The target is translation initiation factor SUI1 from Piroplasmida, with the sequence: MPLEFDITGVTDPFSHSGGSEKGRNNCSSNFVHIRNQQRNGRKSVTTVQGLQDTLDLKKVVRALKKEFSCNGTVISHPEYGPIIQLQGDKRHDVVNFLERENLCSSDQIRLHGA

The starting design is a helical minibinder of 68 residues: SNSFAAVMEYVRRFNTLADRLYDVLRKYGVRGEAGIEIARRFAEANGVSFEDIKEYVANEIAADEAQQ

A model of the two together, with the target as the first chain:
């Protein structure tokens, strides 16, 4: 039988059903990646990627800034979503914060370069 | 694809553009609505979020002034 299933209403197999398997360009939205990278100039930043989108990350950043007495912001990646950025190397401090506040499980945390 | 490299490159590009914008605003003393419009055009031309750029520059100004 050709292409008439009707229950799907799909005439292009690469639209939603096929595209749904690749609808997410990211492969690992379950992991929280904590990295330090050089920003322009001599400063470094700590990035936190992959926190659940159900969290209000602006409130999380506000709490991080207050606790670590550092600058911070949210950077919205068009494909991989929001990334928290903090001034300085706060990688270990962020791990402790996330675990203490139960914002993700320890098994989800990927600490890079430490 | 390697999401690490993509994210790190975007963050690096974002910070480079934000720093350039901040330097322009400081060098020419641009403030207020004129500065907001320049930030908007800069964000559009470079494919980054205007709200993220505006917030980042404001934080840099505040941090810079706190160190003075």
């Amino acid at each position: 039988m050709p292409l008439e299933f009707d229950i799907t209403g799909v005439t292009d197999p690469f639209s939603h059903s096929g595209g749904s398997e690749k609808g997410r360009n990211n492969c690992s939205s379950n992991f929280v990646h904590i990295r330090n990278q050089q920003r322009n100039g001599r400063k470094s930043v700590t990035t936190v990627q992959g926190l659940q989108d159900t969290l209000d990350l602006k409130k999380v950043v506000r709490a991080l800034k207050k606790e670590f007495s550092c600058n911070g912001t949210v950077i919205s990646h068009p494909e991989y979503g929001p990334i928290i950025q903090l001034q300085g190397d706060k990688r270990h401090d962020v791990v402790n914060f996330l675990e203490r506040e139960n914002l993700c499980s320890s098994d989800q945390i990927r600490l890079h370069g430490a | 694809s390697n999401s690490f490299a993509a994210v790190m490159e975007y963050v690096r590009r974002f910070n480079t553009l934000a720093d350039r914008l901040y330097d322009v605003l400081r060098k020419y003393g641009v403030r207020g609505e004129a500065g907001i419009e320049i930030a908007r055009r800069f964000a559009e031309a470079n494919g980054v979020s205007f709200e993220d750029i505006k917030e980042y520059v404001a934080n840099e100004i505040a941090a810079d002034e706190a160190q003075q």

The site on SUI1 is a face of β-strands bordered by loops. The strands present the aliphatic side chains of I75 and I83 among polar residues such as Q37, T47, T73 and Q85, while the loops supply R39, the pair C70 and N71, and the rings of H77, P78 and Y80. The binder meets this surface with its first and third helices. All structures and outcomes described here are predictions of a structural model, plausible but not confirmed by measurement. Each round makes one or two substitutions in the current lead, the best design so far, and compares the variant with it.

Round 1 combines Y56I and E60R in the binder's third helix, and predicted affinity is lower. Both original residues engage the target's R39, Y56 through packing and a hydrogen bond and E60 through a salt bridge. Isoleucine cannot make the side-chain hydrogen bond, and arginine brings a like charge toward R39. Either could be costly, but the variant has no reliably modelled pose and the two effects cannot be separated.

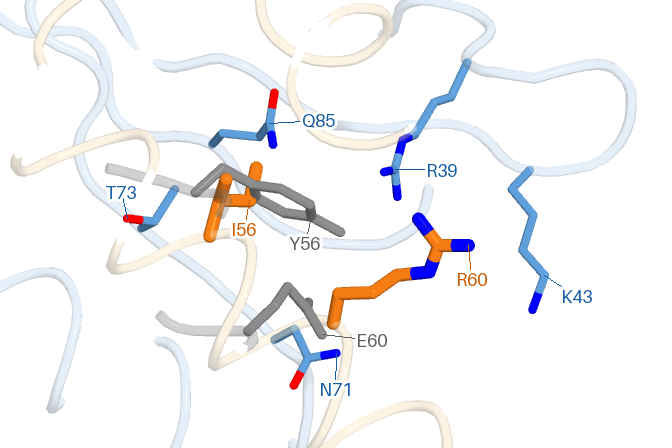
Binder substitutions Y56I and E60R near target R39, K43 and N71, with old side chains in gray, new ones in orange and target residues in blue. These views use one predicted model apiece and draw its polar contacts as dashes; the text counts only contacts that most of the models share.

Round 2 introduces A6Y and D19Y in the first helix, giving a design that the model finds less likely to bind. The small A6 lies against the target's Y80, and D19 forms a salt bridge with its R39. A tyrosine may crowd the first position, and it removes the charge from the second. The new rings cannot be placed with confidence, so neither is singled out.

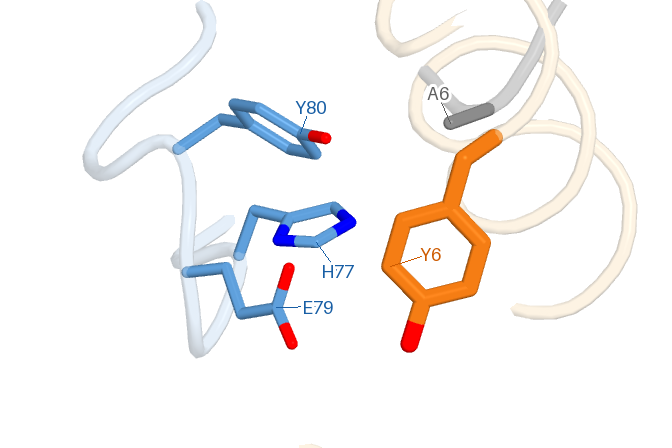
The binder's A6Y substitution beside target H77, E79 and Y80.

In round 3, A63M in the third helix raises predicted affinity. Alanine only grazes the target's N71, whereas methionine packs against both C70 and N71, suggesting that its long, flexible side chain spans a gap to this loop. The pose also shifts. Binder F14 gains packing on target T73, and binder Y56 gains packing and a backbone hydrogen bond with target N71. In exchange, binder M8 leaves target R35, and binder Y10 and D52 lose their hydrogen bonds to the backbone of target S76. A63M is carried forward.

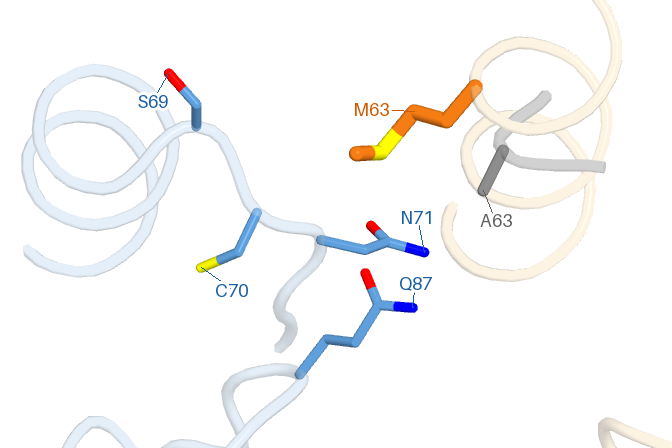
The binder's A63M substitution with target S69, C70, N71 and Q87.

Round 4 tests F4V, near the start of the first helix, and predicted affinity falls. In the current lead, the phenylalanine rests on the target's H33 and R35, whose flat side-chain groups make good partners for an aromatic ring. Valine is probably too short to cover them, although the model settles on no dependable arrangement that would show this.

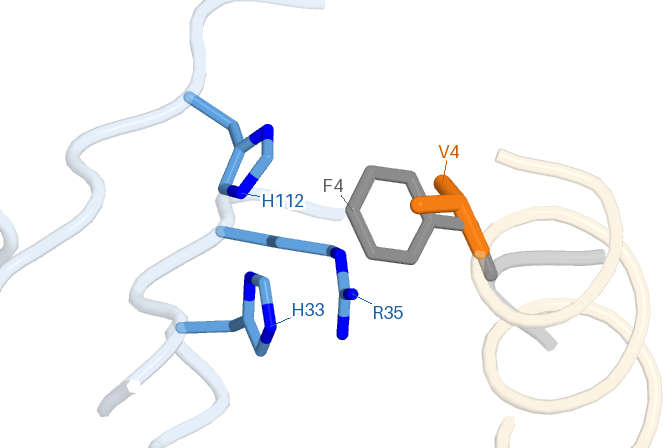
Binder position 4, showing F4V alongside target H33, R35 and H112.

With V11N in round 5, the design is much less likely to bind, by the model. V11 sits in the first helix and packs against the target's strand residues Q37 and T47. Although polar, both offer carbon surfaces that suit a small hydrophobic neighbour. The variant's pose is uncertain, but an amide here would plausibly shed water without finding replacement hydrogen bonds.

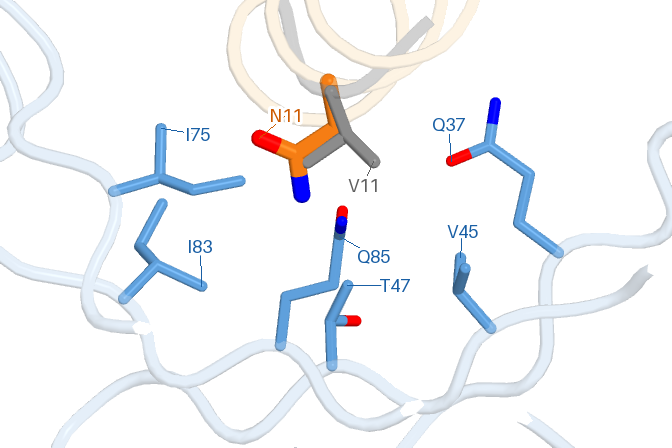
The binder's V11N substitution among target Q37, T47, I75 and I83.

Round 6 makes D52T in the third helix, and predicted affinity is much higher. The aspartate of the current lead forms a salt bridge with the target's K58, while threonine only brushes its T73 and V74. Further along the helix, binder N59 gains a hydrogen bond and packing with target N71. Threonine's own light contact hardly explains so large an effect. A neutral residue may be easier to bury beside the strand, or may let the helix settle toward N71. D52T joins A63M in the current lead.

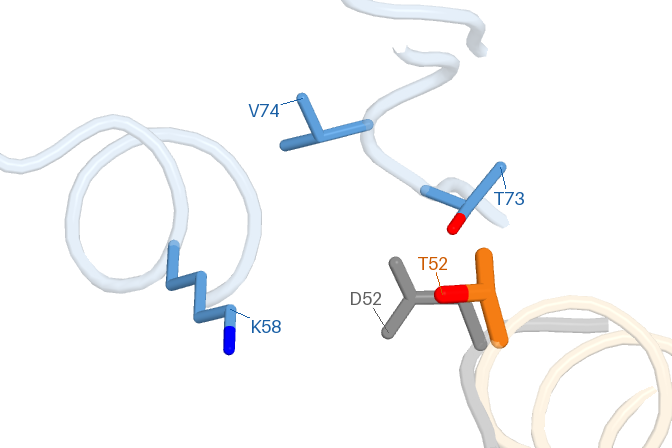
The binder's D52T substitution near target K58, T73 and V74.

N15Y, in round 7, lowers predicted affinity. This first-helix asparagine lies against the target's R39 and hydrogen-bonds to its Q85. Tyrosine packs on target R39, V45 and Q85, but the hydrogen bond disappears, as does the one from binder Y56 to Q85. Binder Y10 and V11 gain contacts, while binder V7 loses its packing on target Q49. The added packing appears to be poor compensation for depriving the Q85 amide of its polar partners.

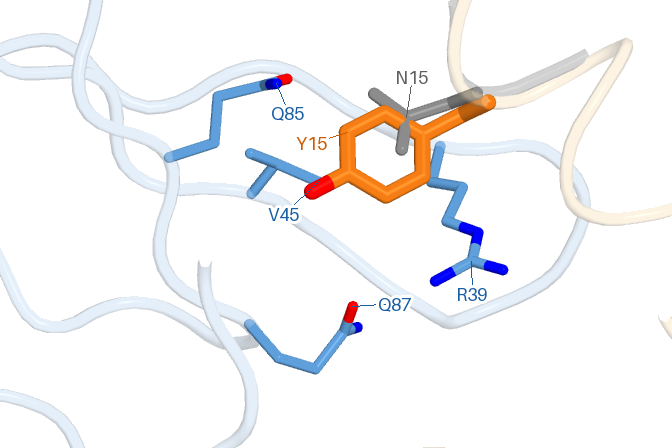
Binder position 15, showing N15Y with target R39, V45, Q85 and Q87.

Round 8 tries R12S in the first helix and leaves predicted affinity essentially unchanged. Arginine makes only marginal contact with the target's Q37, and serine forms a hydrogen bond to it. At the edge of an interface, such a bond may be worth little more than the bond to water it replaces. The substitution is not retained.

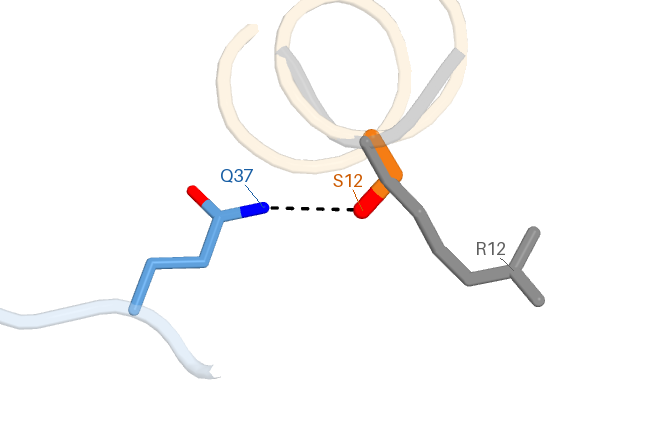
The binder's R12S substitution beside target Q37.

Round 9 places R12K at the same position, and the model rates the design about as likely to bind as the current lead. Lysine keeps the positive charge and, like arginine, scarcely reaches the target's Q37. Together with the serine result, this suggests that neither charge nor length matters much here. The binder keeps R12.

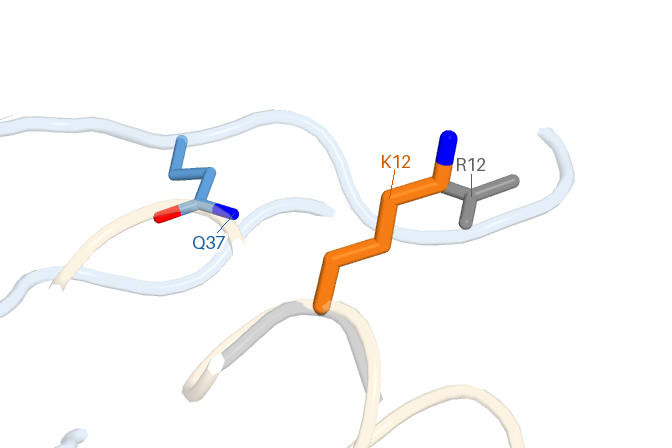
The binder's R12K substitution beside target Q37.

In round 10, D19N gives a lower predicted affinity. The first-helix aspartate forms a salt bridge with the target's R39 and a hydrogen bond with its N40. Asparagine instead hydrogen-bonds to R39 and rests against target R42, and binder E60 loses a salt bridge to target K43. Because aspartate and asparagine are nearly the same size, the likely cause is the loss of negative charge beside this basic stretch of the target.

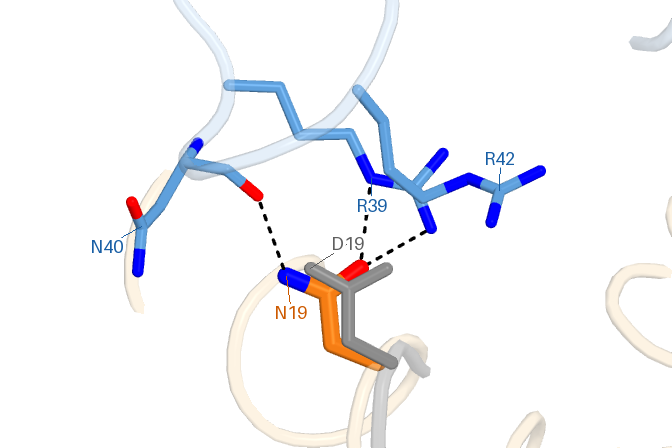
The binder's D19N substitution with target R39, N40 and R42.

Round 11 pairs V7R with E60L, and predicted affinity is far lower. In the first helix, V7 nestles among the target's Q49, Y80 and I83, and in the third, E60 forms salt bridges with its R39 and K43. The variant thus puts a long, charged residue in a largely nonpolar niche and a nonpolar one beside positive charges. Both look unfavorable, but no trustworthy complex emerges and their shares of the loss are unknown.

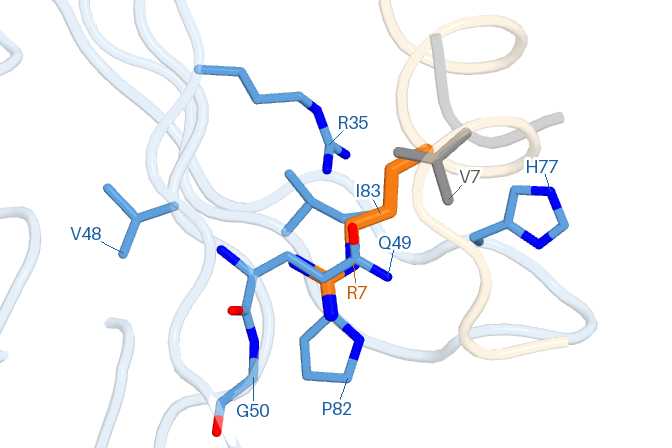
The binder's V7R substitution, laid onto the earlier design's pose, among target R35, Q49, H77 and I83.

Round 12 brings together Y10I and N59D, which by the model make binding less likely. In the first helix, Y10 covers the target's I75, H77 and P78, whereas isoleucine contacts its H77, Y80 and I83. In the third helix, aspartate trades the hydrogen bond and packing of N59 with target N71 for a salt bridge with target K65. Binder E60 also gains a hydrogen bond to N71 and loses its salt bridge to target K43. Either substitution could be responsible, since each gives up established contacts for new ones.

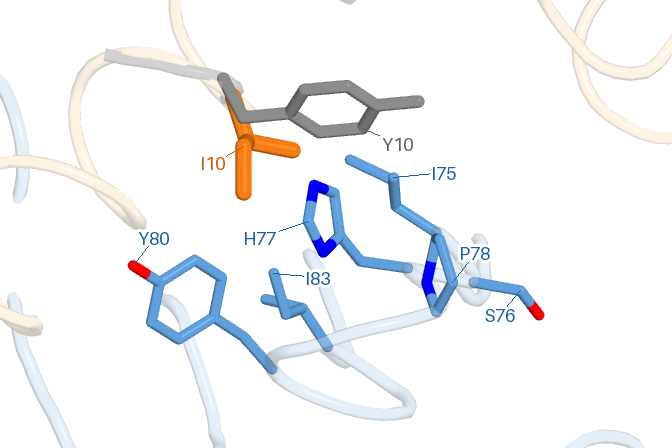
Binder position 10, showing Y10I with target I75, H77, P78, Y80 and I83.

F14Y, in round 13, sharply lowers predicted affinity. This first-helix phenylalanine packs on the target's strand residues T73 and I75, and tyrosine differs from it only by a hydroxyl. The model cannot position the variant with any certainty. A reasonable inference is that the tip of the ring occupies a close-fitting space, with neither room nor a hydrogen-bonding partner for a polar group.

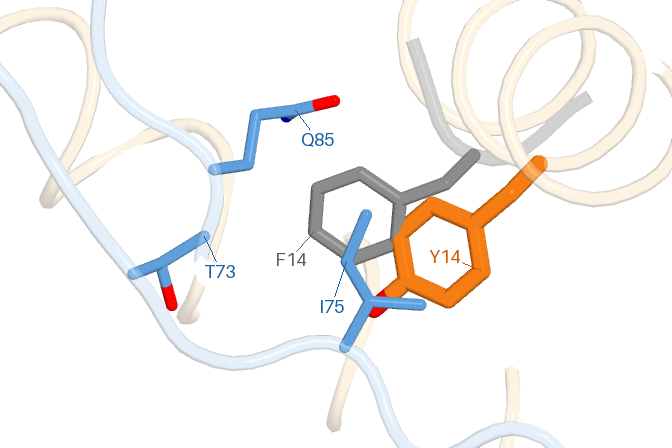
The binder's F14Y substitution near target T73, I75 and Q85.

Round 14 tests Y10M, with no appreciable change in predicted affinity. Methionine preserves the tyrosine's packing on target I75 and H77, and exchanges P78 for S76 and I83. Elsewhere, binder F4 gains contact with target H112 and binder V7 loses contact with target Q49. An aromatic ring therefore seems dispensable here if a flexible hydrophobic side chain covers similar ground. Y10 remains in the current lead.

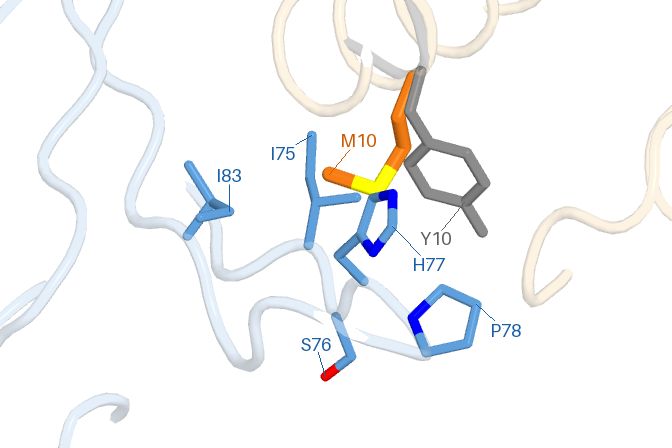
The binder's Y10M substitution among target I75, S76, H77, P78 and I83.

After M63N in round 15, the model finds the design far less likely to bind. Methionine packs against the target's C70 and N71, but the shorter, polar asparagine only skims N71. Binder N59 also loses its hydrogen bond and packing with N71, while binder F4 picks up target H112. As with alanine at this position, reach seems to be lacking, and M63 may help hold the neighbouring helical turn against the loop.

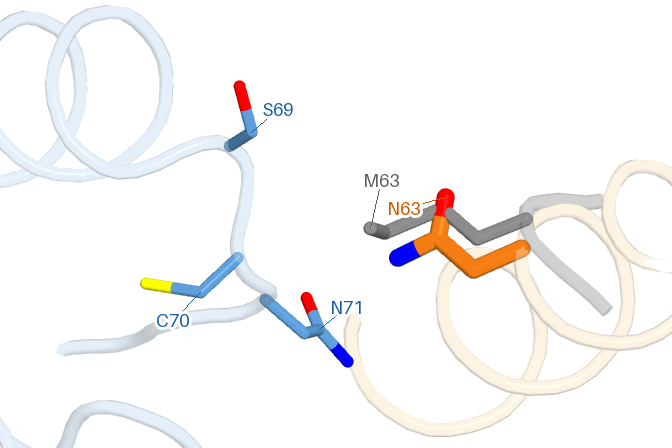
Binder position 63, showing M63N with target S69, C70 and N71.

Round 16 combines V24I in the first helix with F42E in the second, and predicted affinity is higher. Neither position makes persistent contact with the target before or after the change. Binder Y10 regains its hydrogen bond to the backbone of target S76, and binder A6 loses its packing on target Y80. These contacts do not clearly explain the gain, which might arise within the binder's own fold and cannot be assigned to either substitution. Both are carried forward.

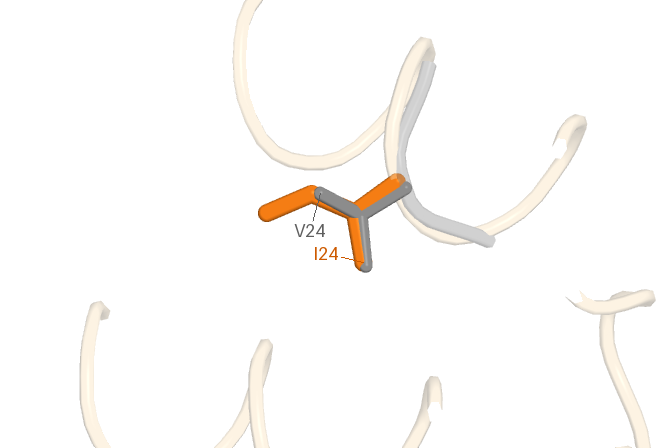
The binder's V24I substitution, with no target residue close enough to be drawn.

In round 17, T16S and E60D together leave predicted affinity about where it was. T16, in the first helix, lightly touches the target's N40, and serine makes no consistent contact. In the third helix, the shorter aspartate replaces the salt bridge to target R39 with a hydrogen bond to target N71. That salt bridge appears replaceable in this setting, although the paired substitutions could mask one another. Neither is adopted.

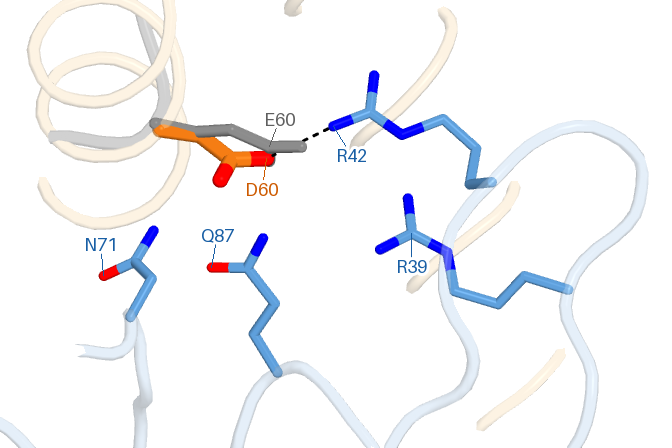
The binder's E60D substitution near target R39, R42, N71 and Q87.

The best design overall is that of round 16, which carries V24I, F42E, D52T and A63M. Its interface is confidently modelled, and its predicted affinity is much higher than that of the starting design. Its sequence is: SNSFAAVMEYVRRFNTLADRLYDILRKYGVRGEAGIEIARREAEANGVSFETIKEYVANEIAMDEAQQ

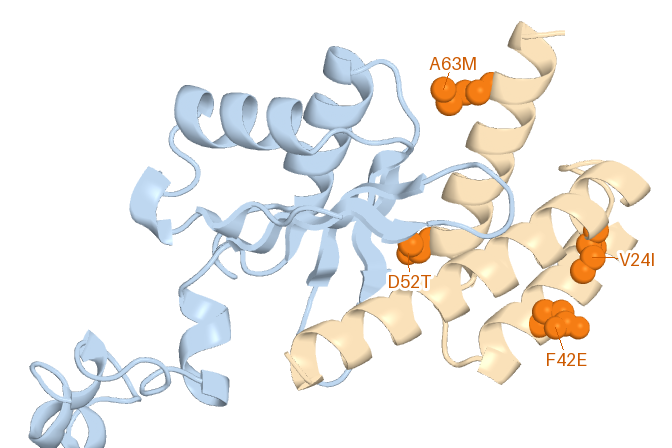
The whole final complex, with the target in pale blue, the binder in pale orange and the side chains that differ from the start as orange spheres.

Against this face of SUI1, the predictions favor a first helix that lays closely fitting hydrophobic side chains across the strands. On the binder, these are an aromatic F4 against target R35, a compact V7 among target Q49, Y80 and I83, a nonpolar V11 on target Q37 and T47, and F14 on target T73 and I75. Position 10 accepts tyrosine or methionine, whereas the polar replacements tried at positions 11 and 14 are strongly disfavored. Beside this strip, the model prefers a small hydrogen-bonding residue at position 15 for target Q85 and a negative charge at position 19 for target R39. Position 12 tolerates both alternatives tested.

On the third helix, the predictions favor close engagement of the target's C70 and N71 loop, with a long hydrophobic side chain at binder position 63 rather than a short or polar one, and threonine rather than aspartate at position 52. Binder Y56, N59 and an acidic residue at position 60 are reasonable to preserve, although each is changed only in a pair. Above all, the predictions argue against giving up well-matched packing or hydrogen bonds merely to add bulk or a new salt bridge.